Designing a minibinder against MazF

The target is the mRNA interferase MazF from Pseudomonadota, or possibly one domain of it.

Target sequence: MALLYQPRPGEVVMCDFQGYVAPEMIKRRPVVVLARNRRNRQLVTVVPLSTTAPNPLEAYHHQLAQSPLPNAQGIACWAKCDMVATVSLARLDRCKAGRGKYVAPMLPTPDLASIRAGVAIALGVP

Starting binder sequence: MEEIVRRIREAIAEEDSDEFIFSLLDLAFEGDARAPRLVRRQARRAERRFAESGLSDEQKRQYVRALRIILREARRAARRS

This is the structural model for those sequences.
């Protein structure tokens, strides 16, 4: 179900990457919002999250301090900053947190800063 | 429930550990009395399927830890329902 609001930087939401082509993301994955699009309120730029430790670990990978989902904080979680993408709000929905319960958790400021740095590295920005 | 279990089985067959973990969390969050048993069953099936994977020892430990957390959440959610 599409989000009815443009999420803030640091919000974690589910993104349906259906229609992308492998080896792009092609399934529903949690993503962290890095930036709103100022000229188009239907667009945000996101980085997908994974529970699989990268191998090899690259400079553009960041392990979150904790998983952003409630009651699942002990599950290891990585941001794949090289897979940064701009997506429509139509692909987004809040994260399930219980029967009929949906949330959009906020990442701690240090994690968001590290992810932004990882994207800069992935893009080759000094 | 049936759709979530289908996604879990597909994730196991595809060796897609992220899809498996996220779908298993969805199952736990259902709060159904059957969810803890189903989570345990799918975890055992996945363990058999993933045993020959190229995961490092650290990745395997993190995977096992994730399964314990999800089972605990399934039990907690079932008690609240």
């Amino acid at each position: 179900m599409a989000l009815l609001y443009q999420p803030r930087p640091g919000e974690v939401v589910m993104c349906d990457f259906q229609g992308y082509v492998a080896p792009e993301m092609i399934k529903r994955r949690p993503v962290v919002v890095l930036a709103r699009n100022r000229r188009n309120r239907q667009l945000v730029t996101v980085v997908p999250l994974s529970t699989t430790a990268p191998n090899p670990l690259e400079a553009y990978h960041h392990q979150l301090a904790q998983s952003p989902l409630p009651n699942a904080q002990g599950i290891a979680c990585w941001a794949k900053c090289d897979m940064v993408a701009t997506v429509s709000l139509a692909r987004l929905d809040r994260c399930k947190a219980g029967r009929g319960k949906y949330v959009a958790p906020m990442l701690p400021t240090p994690d968001l800063a590290s992810i932004r740095a990882g994207v800069a590295i992935a893009l080759g920005v000094p | 429930m049936e759709e979530i279990v289908r996604r879990i089985r597909e994730a196991i067959a595809e060796e897609d550990s992220d899809e498996f973990i996220f779908s298993l969390l969805d199952l736990a969050f259902e709060g159904d009395a059957r969810a803890p048993r189903l989570v345990r069953r799918q975890a055992r099936r996945a363990e058999r399927r993933f045993a020959e994977s190229g995961l490092s020892d650290e990745q395997k430990r993190q995977y096992v830890r994730a399964l314990r957390i999800i089972l605990r959440e399934a039990r907690r959610a079932a008690r609240r329902s």

Every structure and outcome here is computed, with each effect coming from a comparison of predicted interfaces rather than from a measurement.

The first mutant is S17D, in the binder's second helix, where serine hydrogen bonds to the target's T52. Is it a predicted gain, loss or wash? A gain. The aspartate only grazes T51 and T52, so its own contacts don't explain the result, though the binder's F22 now reaches the target's S50. Negative charge may suit a spot near the start of a helix. S17D is carried forward.

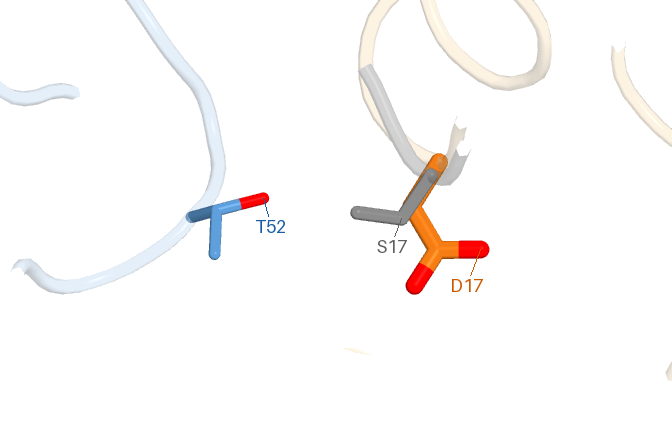
S17D beside the target's T52, with the old side chain in gray, the new one in orange and target residues in blue. Each close-up shows one of several predicted models, with close polar atoms joined by dashes; the discussion ignores those that don't recur across predictions.

In the binder's fourth helix, Q62 rests against the target's A76. Is Q62H predicted to bind more strongly? No, it appears comparable. Histidine keeps A76, reaches W78 and hydrogen bonds to the backbone of T51, but the binder's E73 loses its hydrogen bond to the target's N71. The changes may cancel, and the glutamine stays.

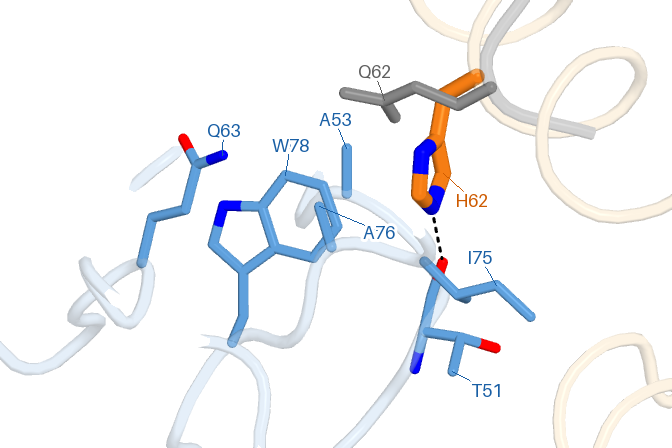
Q62H with the target's T51, A76 and W78.

Farther along that helix, E73 both touches and hydrogen bonds to the target's N71. What does E73L do to predicted affinity? Nothing meaningful. Leucine still touches N71 but cannot hydrogen bond through its side chain. A new contact between the binder's L25 and the target's I75 might compensate. The mutation is set aside.

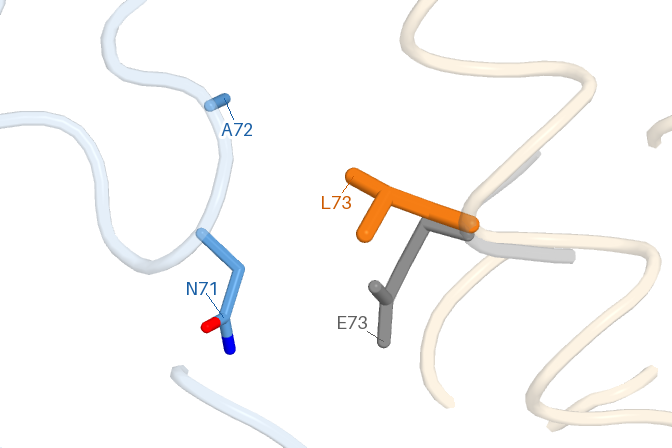
E73L with the target's N71 and A72.

Back in the second helix, E19 lies against the target's K27 and forms a salt bridge with R29. Is E19Q a predicted improvement over the best design so far? Yes, it is. Glutamine makes only faint contact with either residue. Meanwhile the binder's E10 takes over from D16 in pairing with K27, and its L25 meets the target's L69. With several acidic binder residues nearby, this charge may have been surplus. E19Q joins S17D in the best design so far.

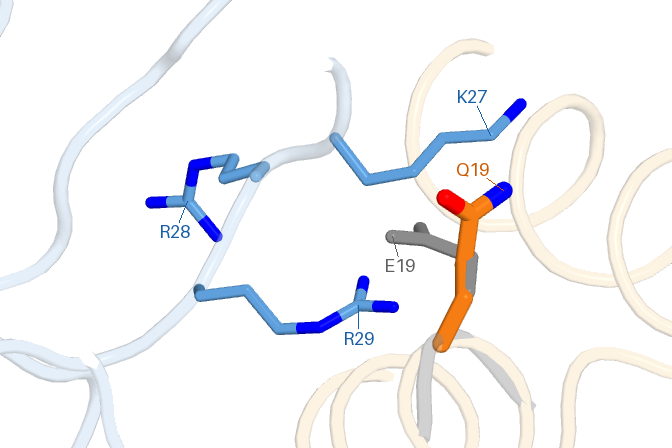
E19Q with the target's K27, R28 and R29.

Next door, the binder's D18 sits against the target's R29 and S50, forms a salt bridge with R29, and hydrogen bonds to S50, T51 and T52, including the threonines' backbone. Does the model see D18I as a gain, a loss or a wash? A large loss. The binder can no longer be placed reliably, so there are no new contacts to read. A branched hydrocarbon probably leaves this cluster of polar groups without a partner.

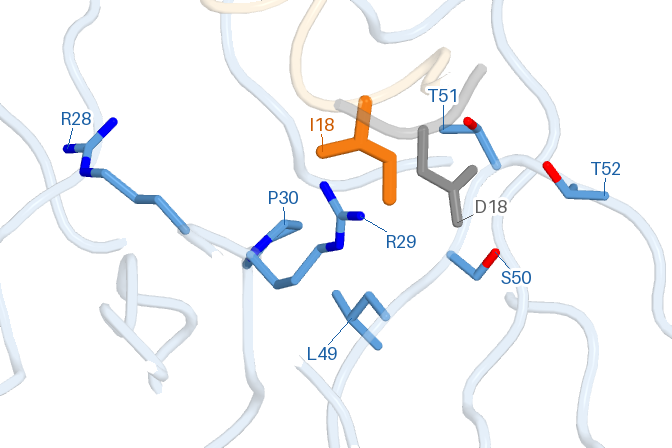
D18I with the target's R29, S50, T51 and T52.

R76, in the binder's fourth helix, only brushes the target's N71. Is the charge reversal R76E expected to bind more strongly? No, it looks much the same. Glutamate finds no lasting contact with the target, which suggests that the position is too peripheral for its charge to matter. Arginine stays.

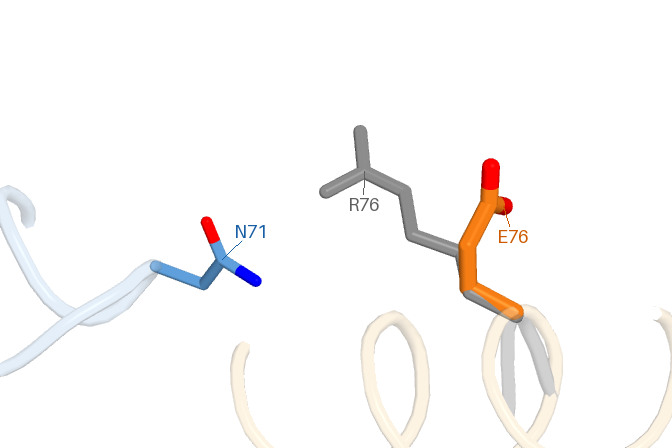
R76E near the target's N71.

E73L now returns in a binder carrying both S17D and E19Q, where E73 still touches and hydrogen bonds to the target's N71. What happens to computed affinity? It falls. Leucine again keeps the contact without the bond, while the binder's L25 trades the target's L69 for A72 and I75. The same mutation was neutral before E19Q, so its cost seems to depend on the surrounding design.

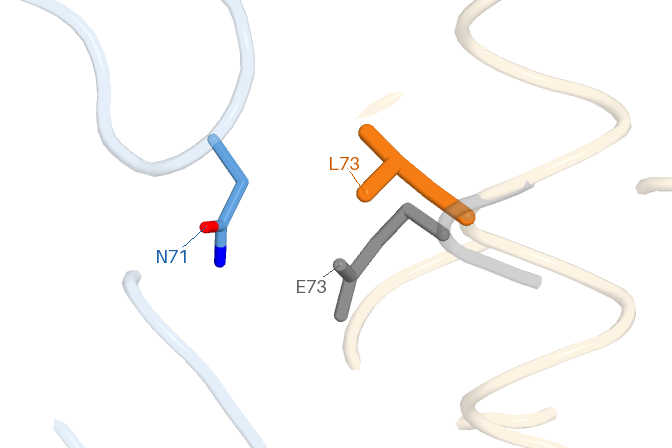
E73L with the target's N71, in the binder carrying S17D and E19Q.

E73M puts a more flexible nonpolar side chain in place of that same hydrogen bond partner for N71. Is it predicted to improve on the best design so far? No, it's a step backward. Methionine touches N71 without bonding to it, and the binder's I21 and L25 lose the target's I75 and L69, respectively. In this design, nonpolar contact alone seems a poor substitute.

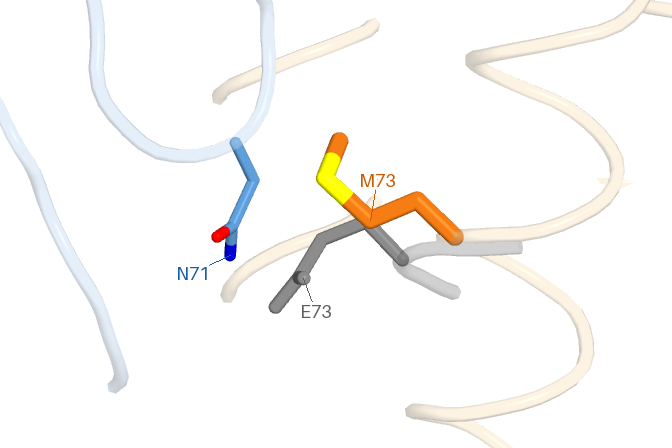
E73M with the target's N71.

The binder's F29, in the second helix, spreads across the target's P70, N71, K96, A97 and G98, and its backbone hydrogen bonds to that of R99. Is F29L a computed gain, loss or wash? A wash. Leucine gives up P70 and G98 but keeps the rest, including the backbone bond. A smaller hydrophobic group apparently covers enough of this patch, although F29 is retained.

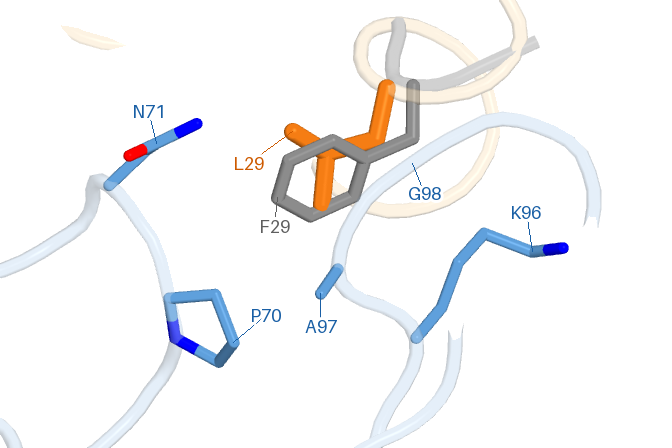
F29L with the target's P70, N71, K96, A97 and G98.

E73D keeps the charge of the glutamate that bonds to the target's N71 but shortens it by a carbon. Is this mutant predicted to bind more strongly? No, it appears to bind far more weakly. Aspartate hardly reaches N71, and the hydrogen bond is gone. Reach seems to matter more than charge here, and aspartate's poorer fit in helices may add to the cost.

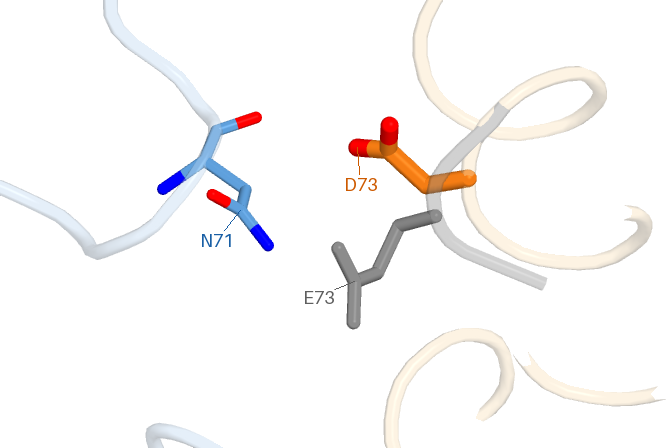
E73D with the target's N71.

The binder's Q19 is only in light contact with the target's K27 and R29. What does Q19W do to modelled affinity? It lowers it. Tryptophan settles against K27 and R28, but the binder's D18 loses its contact and salt bridge with R29. The bulky ring may disturb a polar arrangement worth more than the added surface, so glutamine stays.

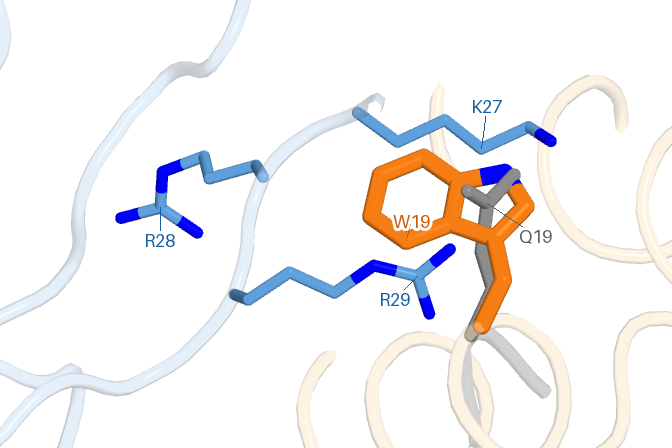
Q19W with the target's K27, R28 and R29.

E73W swaps the glutamate bonded to the target's N71 for a large aromatic ring. Is that a predicted improvement over the best design so far? No, it's on par, and it is not kept. Tryptophan lies against N71 and hydrogen bonds to its backbone. Since E19Q was adopted, the replacements here that lose the bond have all fared worse, which suggests that bonding to N71 is what counts. The binder's L25 loses the target's L69 in this mutant too, so that shift is unlikely to explain the others.

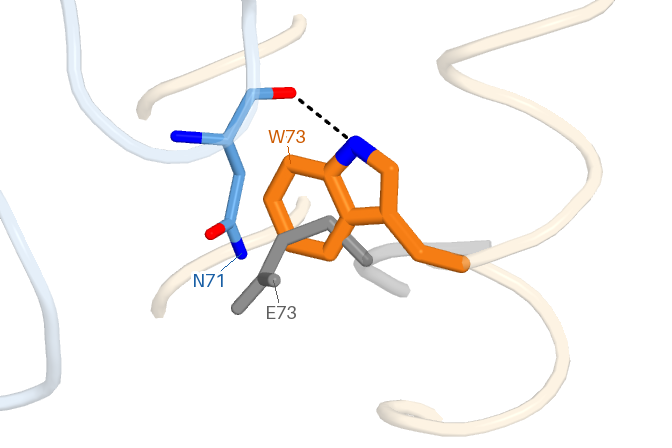
E73W with the target's N71.

The binder's D17 skims the target's T51 and T52, and D17N keeps its shape while removing its charge. Gain, loss or wash in the prediction? A loss. Asparagine makes the same faint contacts, so these offer no explanation. Aspartate has now beaten both serine and asparagine, pointing to the negative charge, which could steady the start of the helix or complement the target's basic residues.

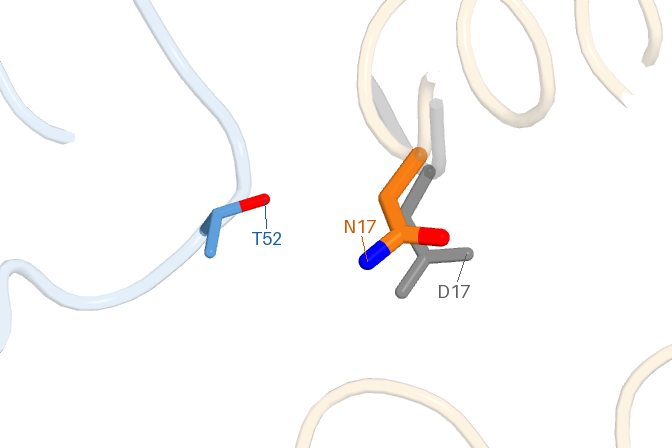
D17N with the target's T52.

In the second helix, the binder's E30 rests against the target's K96 and forms a salt bridge with it, while its backbone hydrogen bonds to R99. Is E30K expected to bind more strongly? No, much more weakly. Lysine still touches K96, but both the salt bridge and the backbone bond disappear. A positive charge beside K96 and R99 probably turns attraction into repulsion.

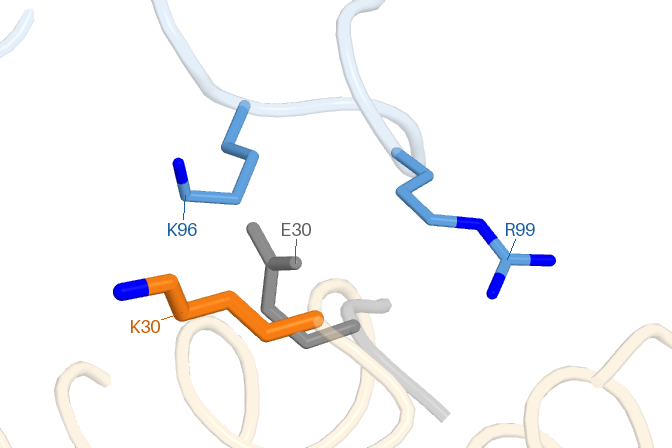
E30K with the target's K96 and R99.

A helical turn away, the binder's D26 forms a salt bridge with the target's R28 and touches K96. What does D26E do to predicted affinity? It holds steady. Glutamate preserves both interactions, so there seems to be room for either length of acid. The aspartate stays.

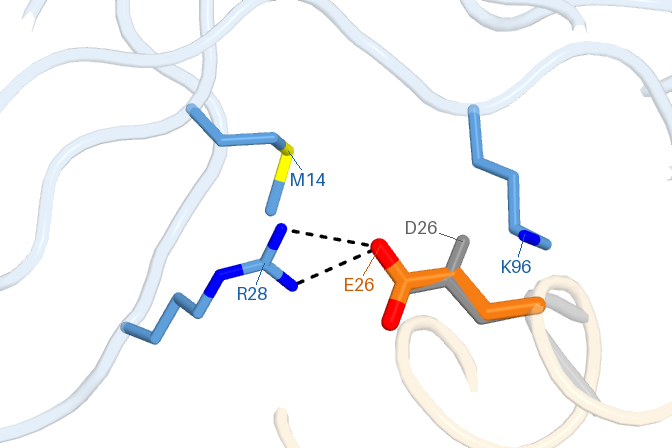
D26E with the target's R28 and K96.

Q62W enlarges the binder side chain that rests on the target's A76. Does the model rate it above the best design so far? No, it's a setback. Tryptophan keeps A76 and adds W78, with no contacts lost elsewhere, so the contacts don't account for the drop. Histidine was tolerated in an earlier design and also made a hydrogen bond, so the larger ring may simply fit less comfortably.

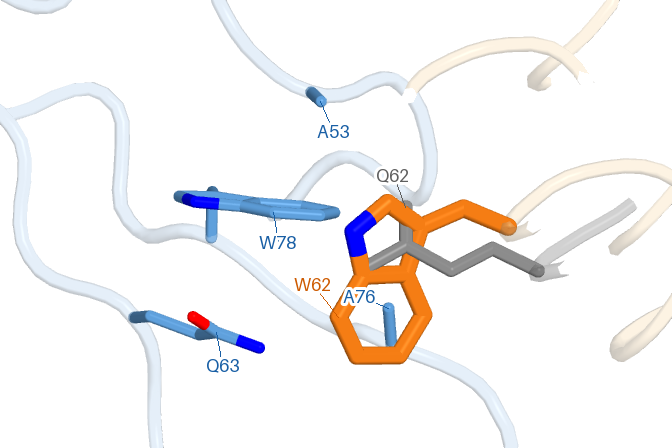
Q62W with the target's A76 and W78.

D18G removes the binder side chain that pairs with the target's R29 and hydrogen bonds to S50, T51 and T52. Is it a predicted gain, loss or wash? A heavy loss. Only a hydrogen bond from the glycine backbone to T52 is left. Both a bulky nonpolar side chain and none at all fare badly here, suggesting that the aspartate's polar network anchors the binder.

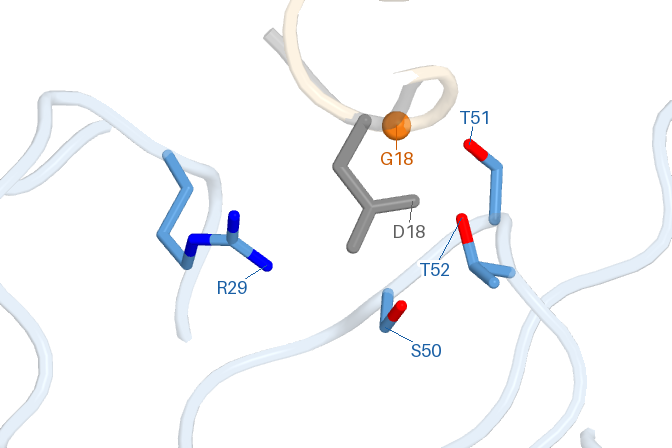
D18G with the target's R29, S50, T51 and T52.

The best design overall carries S17D and E19Q. It is predicted to bind better than the starting design, and its interface is modelled with confidence.

Final binder sequence: MEEIVRRIREAIAEEDDDQFIFSLLDLAFEGDARAPRLVRRQARRAERRFAESGLSDEQKRQYVRALRIILREARRAARRS

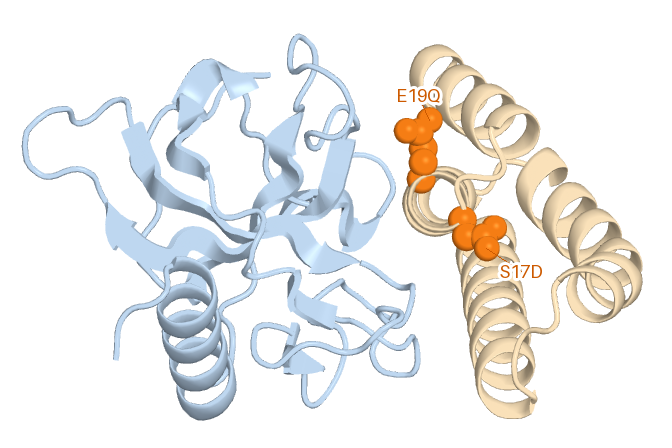
The whole final complex, with the target in pale blue, the binder in pale orange and the side chains changed by S17D and E19Q as orange spheres.

For this target, the predictions favor well-placed acids on the binder's second helix. Position 18 wants aspartate to engage the target's R29 and S50 through T52, and position 30 wants glutamate facing K96. Either acid serves at 26, opposite R28. Aspartate is preferred at 17 despite making little contact, while neutral glutamine beats both glutamate and tryptophan at 19.

Hydrophobic contacts fill out the modelled interface. The binder's I21, F22, L25, A66 and I69 cover a target surface that includes P30, T51, L69 and I75, although none of them was mutated. Binder position 29 accepts phenylalanine or leucine. In the fourth helix, position 73 does best with a side chain that can reach and hydrogen bond to the target's N71, as glutamate and tryptophan do. Glutamine or histidine suits 62, and 76 tolerates either charge.

The predictions argue most strongly against removing the aspartate at binder position 18, putting a positive charge at 30 or shortening the acid at 73. They also disfavor leucine or methionine at 73 in the final design, and tryptophan at 19 or 62, where touching more of the target comes with weaker predicted binding.